Scientist: Which surface does this minibinder cover on its target, a bacterial DUF6984 domain-containing protein?

Colleague: Two binder helices lie across a set of strands and their neighbouring loops, covering both aromatic and charged side chains. All structures and binding effects here are computed predictions, with no experimental measurements behind them.

Scientist: The target sequence is MTLNYKIRPRMLRTEEDLLIRVLLSSQQNKLDFLRQLDIALVSDMQDGGMGSIRFVCDENRHLGRAIVEADYVDSDDVLVSIVVNVDQNERLFEVDMWKVNFLPLRRYPSPEAVTIKKPV

The starting binder is DKEEYSEEEEERLMERIMAKFEEKLGRKIKSVEKDDEGYESVYDRFQKHLKATAAYFGLSPRAVRELARQLKEMFDDLVALVEEEQ

Computed backbone of the complex, before any changes:
Amino acid sequence: MTLNYKIRPRMLRTEEDLLIRVLLSSQQNKLDFLRQLDIALVSDMQDGGMGSIRFVCDENRHLGRAIVEADYVDSDDVLVSIVVNVDQNERLFEVDMWKVNFLPLRRYPSPEAVTIKKPV
Amino acid sequence: DKEEYSEEEEERLMERIMAKFEEKLGRKIKSVEKDDEGYESVYDRFQKHLKATAAYFGLSPRAVRELARQLKEMFDDLVALVEEEQ
């Protein structure tokens, strides 16, 4: 139970809010996503300090699909893959970060430091 | 010279990589809809991660092929576990 993360709801940090808004900027339904962000509670995912967050929701939900992919190079020159996922109802589910050498994130990505790619 | 590992060094690195992949893959498989499309989407994502990680560490082509084979086996095992009772 709760092997993947602990539920400690918190508001988005400023750097998270700024990044996610830029990541969502090309979405056709971005106004709805921005409204979700305005009231969002999140929790840190237990993934080794890579910066992943889960959007907290009382409803039972499943991972649906990726809507945004981006690349970021951390301050130690290591590639970080960033994915914004929605659930089965197209609501924000998580921002998933994968640092290719598994070390903790050194510096949270600024919006200008990411390269947005097409969704898979 | 970051690309050259002794046979034993490369094997230990491969083991570390797969242990990290198992942790993250297991969590992701537990999160998806229990259907083939959801599982396949996760697997495709992790294949991309494997290629990027292997490139970062400068692994030999033989090591990359072996990791890919191990990833498939790991994925199948985790899906079977999740569908049983997890």

The first round changes binder Phe21 to Leu and Thr53 to Ala. Phe21, in helix 1, rests on target Trp98 and Phe102. Thr53, in helix 2, touches Phe102 and hydrogen-bonds to the target backbone at Val100. What happens?

Colleague: The modelled interface deteriorates sharply. Leu21 keeps both aromatic partners and Ala53 still touches Phe102, but the backbone bond goes, as do binder Arg45's salt bridge to target Glu69 and binder Tyr56's bond to target Asn101. Either mutation could be responsible.

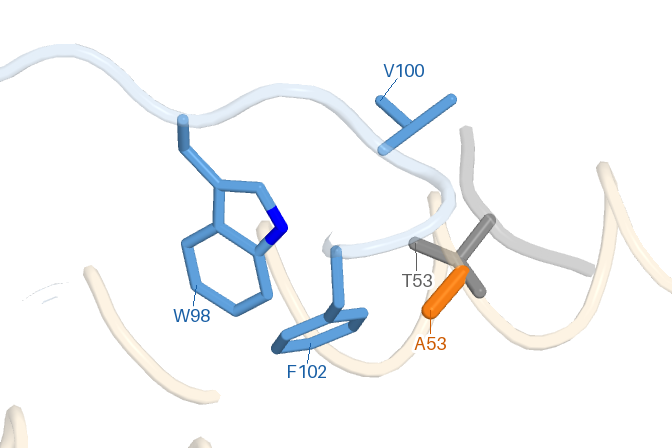
Thr53 to Ala near target Trp98, Val100 and Phe102, with the old side chain gray, the new one orange and target residues blue. Throughout, dashed lines are the polar contacts of just the one model drawn; the text goes by what most predictions agree on, which may be fewer bonds.

Scientist: What about binder Thr53 to Val alone?

Colleague: Again there is a large deterioration. Val53 touches target Val100 without bonding to it. Valine has nearly threonine's shape but a methyl in place of the hydroxyl, so the missing hydrogen bond is the likely cause.

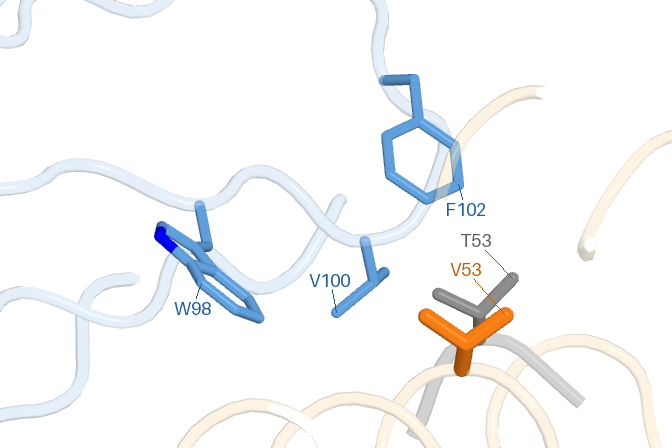
Thr53 to Val beside target Trp98, Val100 and Phe102.

Scientist: Next are Lys20 to Val and Lys24 to Ile in helix 1. Lys20 lies against target Phe102, while Lys24 touches target Trp98 and forms a salt bridge with Asp47.

Colleague: The modelled interface deteriorates. Both replacements keep their neighbours, but the salt bridge is gone. Despite some new contacts elsewhere, binder Ser31 loses its backbone bond to target Leu63, and Arg45 leaves Glu69. Short, branched side chains may suit this helix poorly, though their effects cannot be separated.

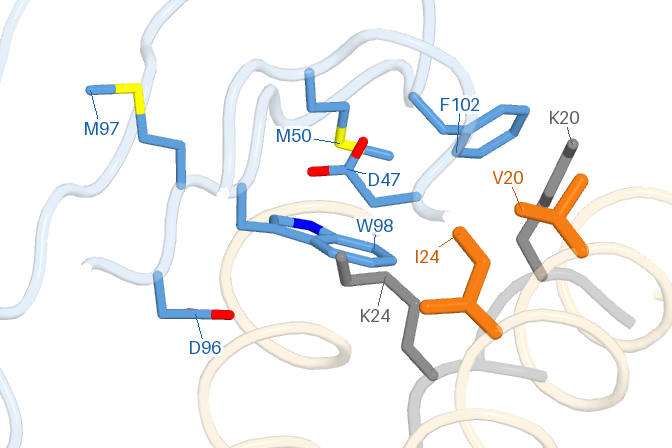
Lys20 to Val and Lys24 to Ile, with target residues including Asp47, Trp98 and Phe102.

Scientist: Binder His49, in helix 2, sits against target Trp98. How does His49 to Tyr fare?

Colleague: It brings a severe deterioration, with no reliable bound arrangement predicted. A longer rigid aromatic side chain may not fit there, but there are no contacts to confirm that.

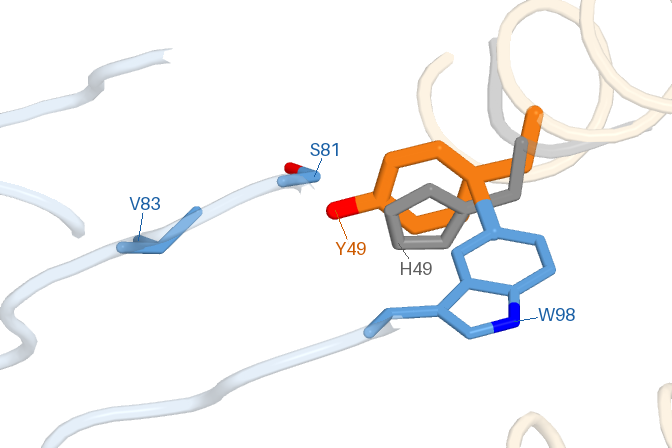
His49 to Tyr near target Ser81, Val83 and Trp98.

Scientist: Now take Lys24 to Leu with Tyr56 to Lys. Lys24 meets target Asp47 and Trp98. Tyr56, in helix 2, covers target Val78, Val100 and Asn101 and hydrogen-bonds to that asparagine.

Colleague: The modelled interface deteriorates so much that the binder's placement is uncertain. Lysine is plausibly a poor substitute for a ring over two valines, although Leu24 may contribute.

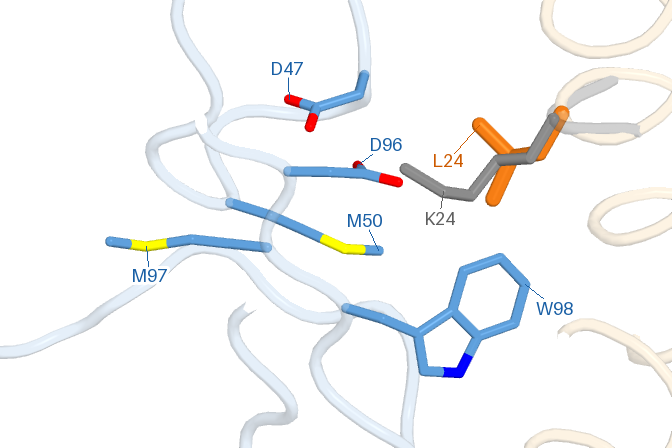
Lys24 to Leu, laid onto the earlier pose, near target Asp47, Asp96 and Trp98.

Scientist: And Lys24 to Asn with Arg27 to Gln? Besides Lys24's contacts, that involves the hydrogen bond from Arg27, in helix 1, to the target backbone at Gln46.

Colleague: The deterioration is large here too, and no dependable pose emerges. Asparagine may be too short and polar to cover target Trp98, but this pair cannot establish that.

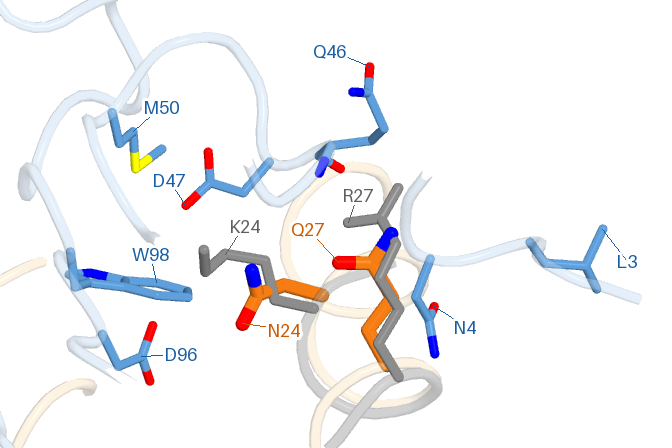
Lys24 to Asn and Arg27 to Gln, laid onto the earlier pose, near target Gln46, Asp47 and Trp98.

Scientist: Suppose only that arginine changes, Arg27 to Leu.

Colleague: The modelled interface holds about level. Leu27 only grazes target Gln46, which suggests the hydrogen bond is dispensable. The starting sequence remains the working design.

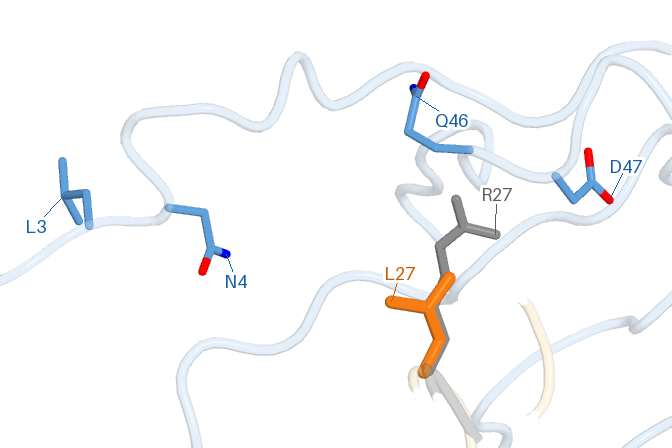
Arg27 to Leu beside target Gln46 and Asp47.

Scientist: Binder Arg16, in helix 1, has no consistent contact with the target. What does Arg16 to Phe do?

Colleague: The modelled interface improves, and this becomes the working design. Phe16 settles against target Phe102, which binder Ile17 and Lys20 also touch at the outset. Covering more of that hydrophobic ring probably explains the gain.

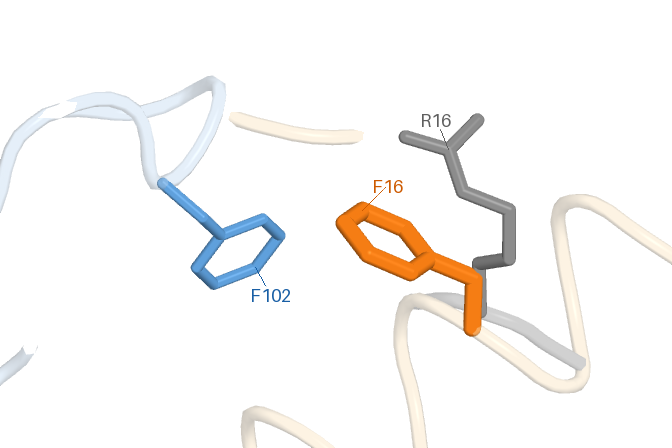
Arg16 to Phe beside target Phe102.

Scientist: With Phe16 in place, the next round is Thr53 to Val, at the residue bonded to target Val100.

Colleague: A steep deterioration follows. The binder shifts, Val53 makes no lasting contact, and binder Val32 and Glu33 lose target Leu63 and His62. The hydroxyl seems to help position the whole binder.

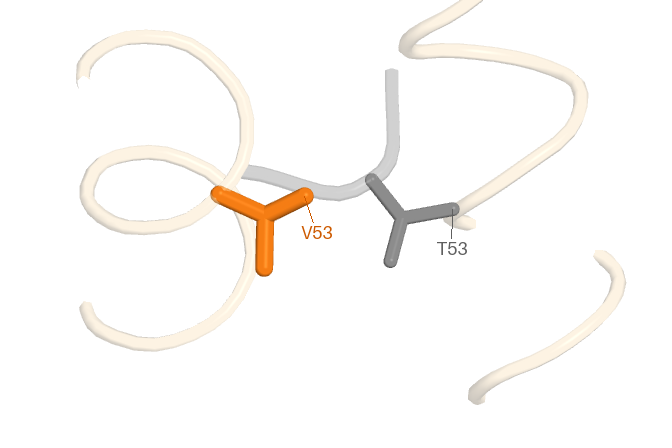
Thr53 to Val, with the old binder laid onto the new pose and no target residue close enough to draw.

Scientist: What about Phe21 to Arg, where the binder's ring meets target Trp98 and Phe102?

Colleague: The modelled interface deteriorates greatly, leaving no trustworthy pose. Arginine can stack on aromatic rings, but burying its charge in this hydrophobic spot is probably costly.

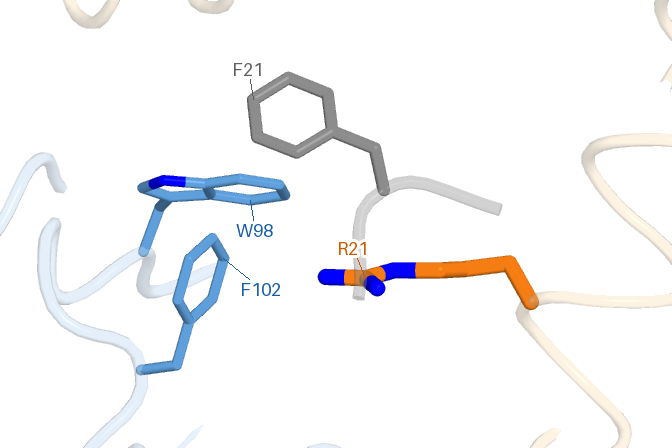
Phe21 to Arg, laid onto the earlier pose, near target Trp98 and Phe102.

Scientist: Next come Lys28 to Arg and Phe46 to Met. Lys28, in helix 1, touches target Leu63 and forms salt bridges with Glu94 and Asp96. Phe46, in helix 2, leans on target Trp98.

Colleague: Together they make the modelled interface deteriorate. Arg28 keeps the salt bridges but comes close to the positive target Arg54, and Met46 has no steady partner. Repulsion, lost packing or both could be at work.

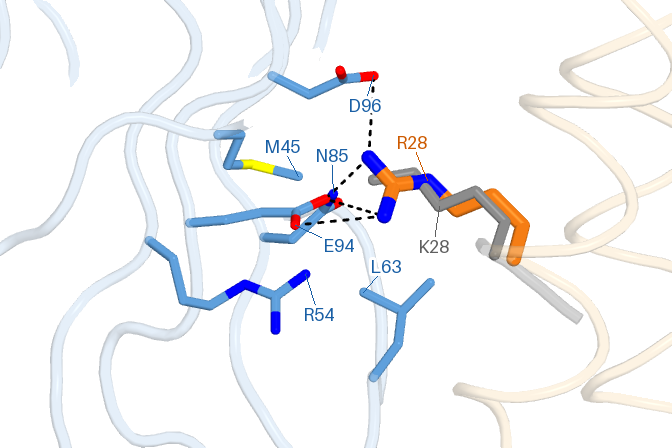
Lys28 to Arg among target Arg54, Leu63, Glu94 and Asp96.

Scientist: How about binder Tyr56 to His, over target Val78, Val100 and Asn101?

Colleague: The deterioration is pronounced. His56 touches the same residues but makes no hydrogen bond to Asn101, and binder Thr53 slips off target Phe102. Tyrosine's reach and hydroxyl both plausibly matter.

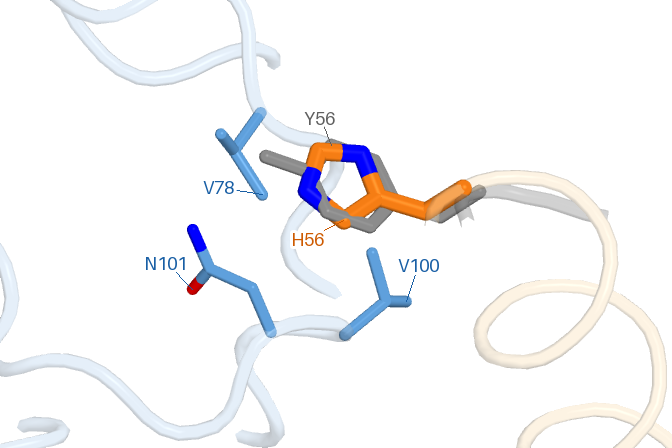
Tyr56 to His against target Val78, Val100 and Asn101.

Scientist: Then we have Lys24 to Trp and Ser31 to Asp. In the working design, Lys24 just rests on target Trp98. Ser31, at the end of helix 1, bonds backbone to backbone with target Leu63.

Colleague: The modelled interface improves, so both mutations join the working design. Trp24 lies against Trp98 and hydrogen-bonds to target Asp96. Asp31 keeps the backbone bond, touches target Leu63 and Phe93, and forms a salt bridge with Arg54, despite the negative Glu94 nearby. Binder Thr53 also gains a bond to Trp98, while Phe21 leaves Phe102 and Phe46 leaves Trp98. Both replacements look complementary to the target, so neither gets sole credit.

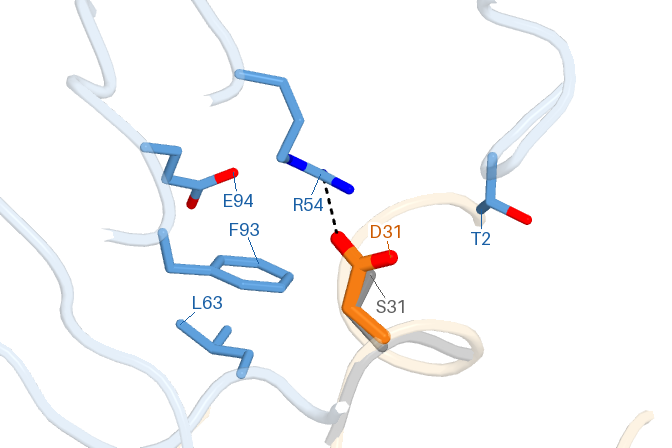
Ser31 to Asp near target Arg54, Leu63, Phe93 and Glu94.

Scientist: In helix 2, what about His49 to Arg with Ala52 to Leu? His49 touches target Trp98, and Ala52 only brushes target Val100.

Colleague: The modelled interface is essentially unchanged, and the pair is not carried forward. Both new residues contact Trp98, and Arg49 adds a salt bridge to target Asp96. However, binder Trp24 loses Trp98 and Ile17 loses Phe102, so gains and losses may cancel. Arginine's flexibility perhaps lets it fit where tyrosine does not.

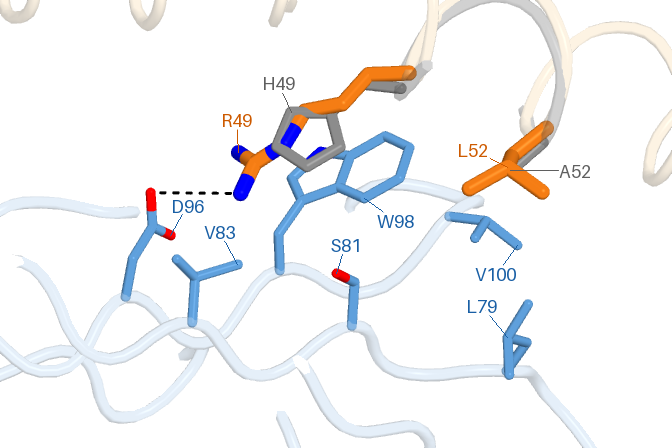
His49 to Arg and Ala52 to Leu near target Asp96, Trp98 and Val100.

Scientist: Binder Thr53 now hydrogen-bonds to both target Trp98 and the Val100 backbone. What does Thr53 to Val do in this setting?

Colleague: The modelled interface deteriorates heavily. Val53 fits against Trp98, Val100 and Phe102 but forms neither bond, and binder Trp24 loses its bond to Asp96. Packing alone apparently cannot replace the hydroxyl.

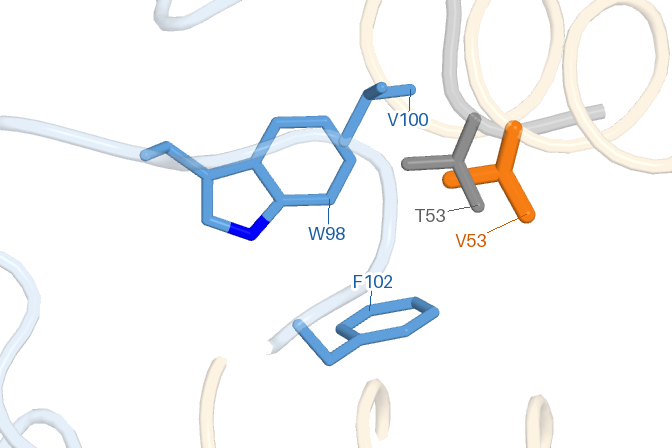
Thr53 to Val among target Trp98, Val100 and Phe102.

Scientist: And Tyr56 to His in this working design, where the tyrosine still bonds to target Asn101?

Colleague: It deteriorates, though less drastically than before. His56 keeps its neighbours without the hydrogen bond, and the link from binder Trp24 to target Asp96 also goes. That again points to a preference for tyrosine.

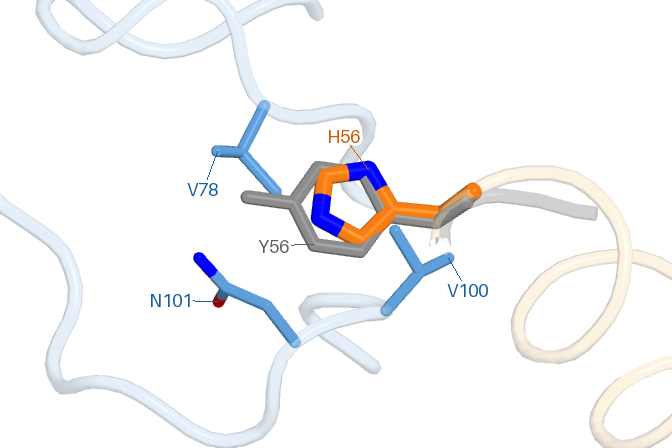
Tyr56 to His beside target Val78, Val100 and Asn101.

Scientist: Binder Val32, in the loop after helix 1, touches target Leu63. What comes of Val32 to Phe?

Colleague: A deterioration of the modelled interface. Phe32 finds no stable contact, and binder Trp24 and Lys28 both lose their bonds to target Asp96. The ring may be too bulky to sit where valine does.

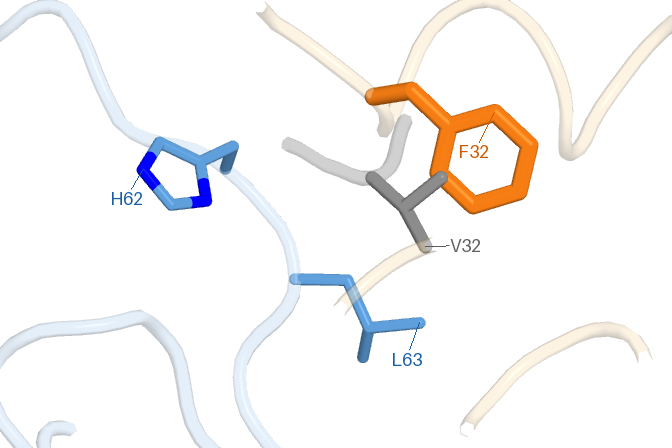
Val32 to Phe near target His62 and Leu63.

Scientist: Consider Ser6 to Thr with Thr53 to Val. Ser6 is in a binder loop with no regular target contact, while Thr53 bonds to target Trp98 and Val100.

Colleague: The modelled interface deteriorates drastically, and no convincing pose remains. Val53 is the likelier cause, given how it behaves alone, though Thr6 is never tested separately.

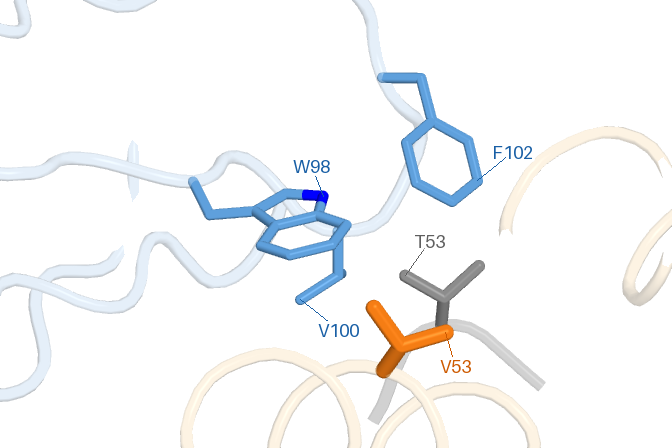
Thr53 to Val near target Trp98, Val100 and Phe102.

Scientist: Which design comes out best overall?

Colleague: The one carrying Arg16 to Phe, Lys24 to Trp and Ser31 to Asp. Its modelled interface improves greatly on the start and is predicted with confidence. Its sequence is DKEEYSEEEEERLMEFIMAKFEEWLGRKIKDVEKDDEGYESVYDRFQKHLKATAAYFGLSPRAVRELARQLKEMFDDLVALVEEEQ

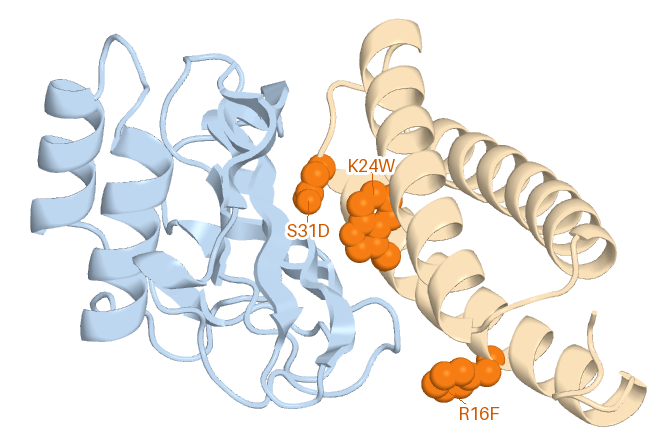
The final complex, with the target pale blue, the binder pale orange and side chains that differ from the start as orange spheres.

Scientist: So what does this target want from a binder?

Colleague: The predictions favor covering target Trp98 and Phe102 with hydrophobic side chains, notably binder Phe16, Phe21 and Trp24. Around that core they favor well-placed hydrogen bonds: the Thr53 hydroxyl to Trp98 and the Val100 backbone, and Tyr56 to Asn101. At the charged patch, the best design sets Lys28 against target Glu94 and Asp96, and Asp31 against Arg54, although the gains from Asp31 and Trp24 are only seen together. Position 32 prefers compact valine beside Leu63, whereas position 27 tolerates leucine.

The predictions argue against arginine at 21, tyrosine at 49, histidine at 56 and phenylalanine at 32. Most consistently, they argue against removing the hydroxyl at 53, even when the replacement has almost the same shape.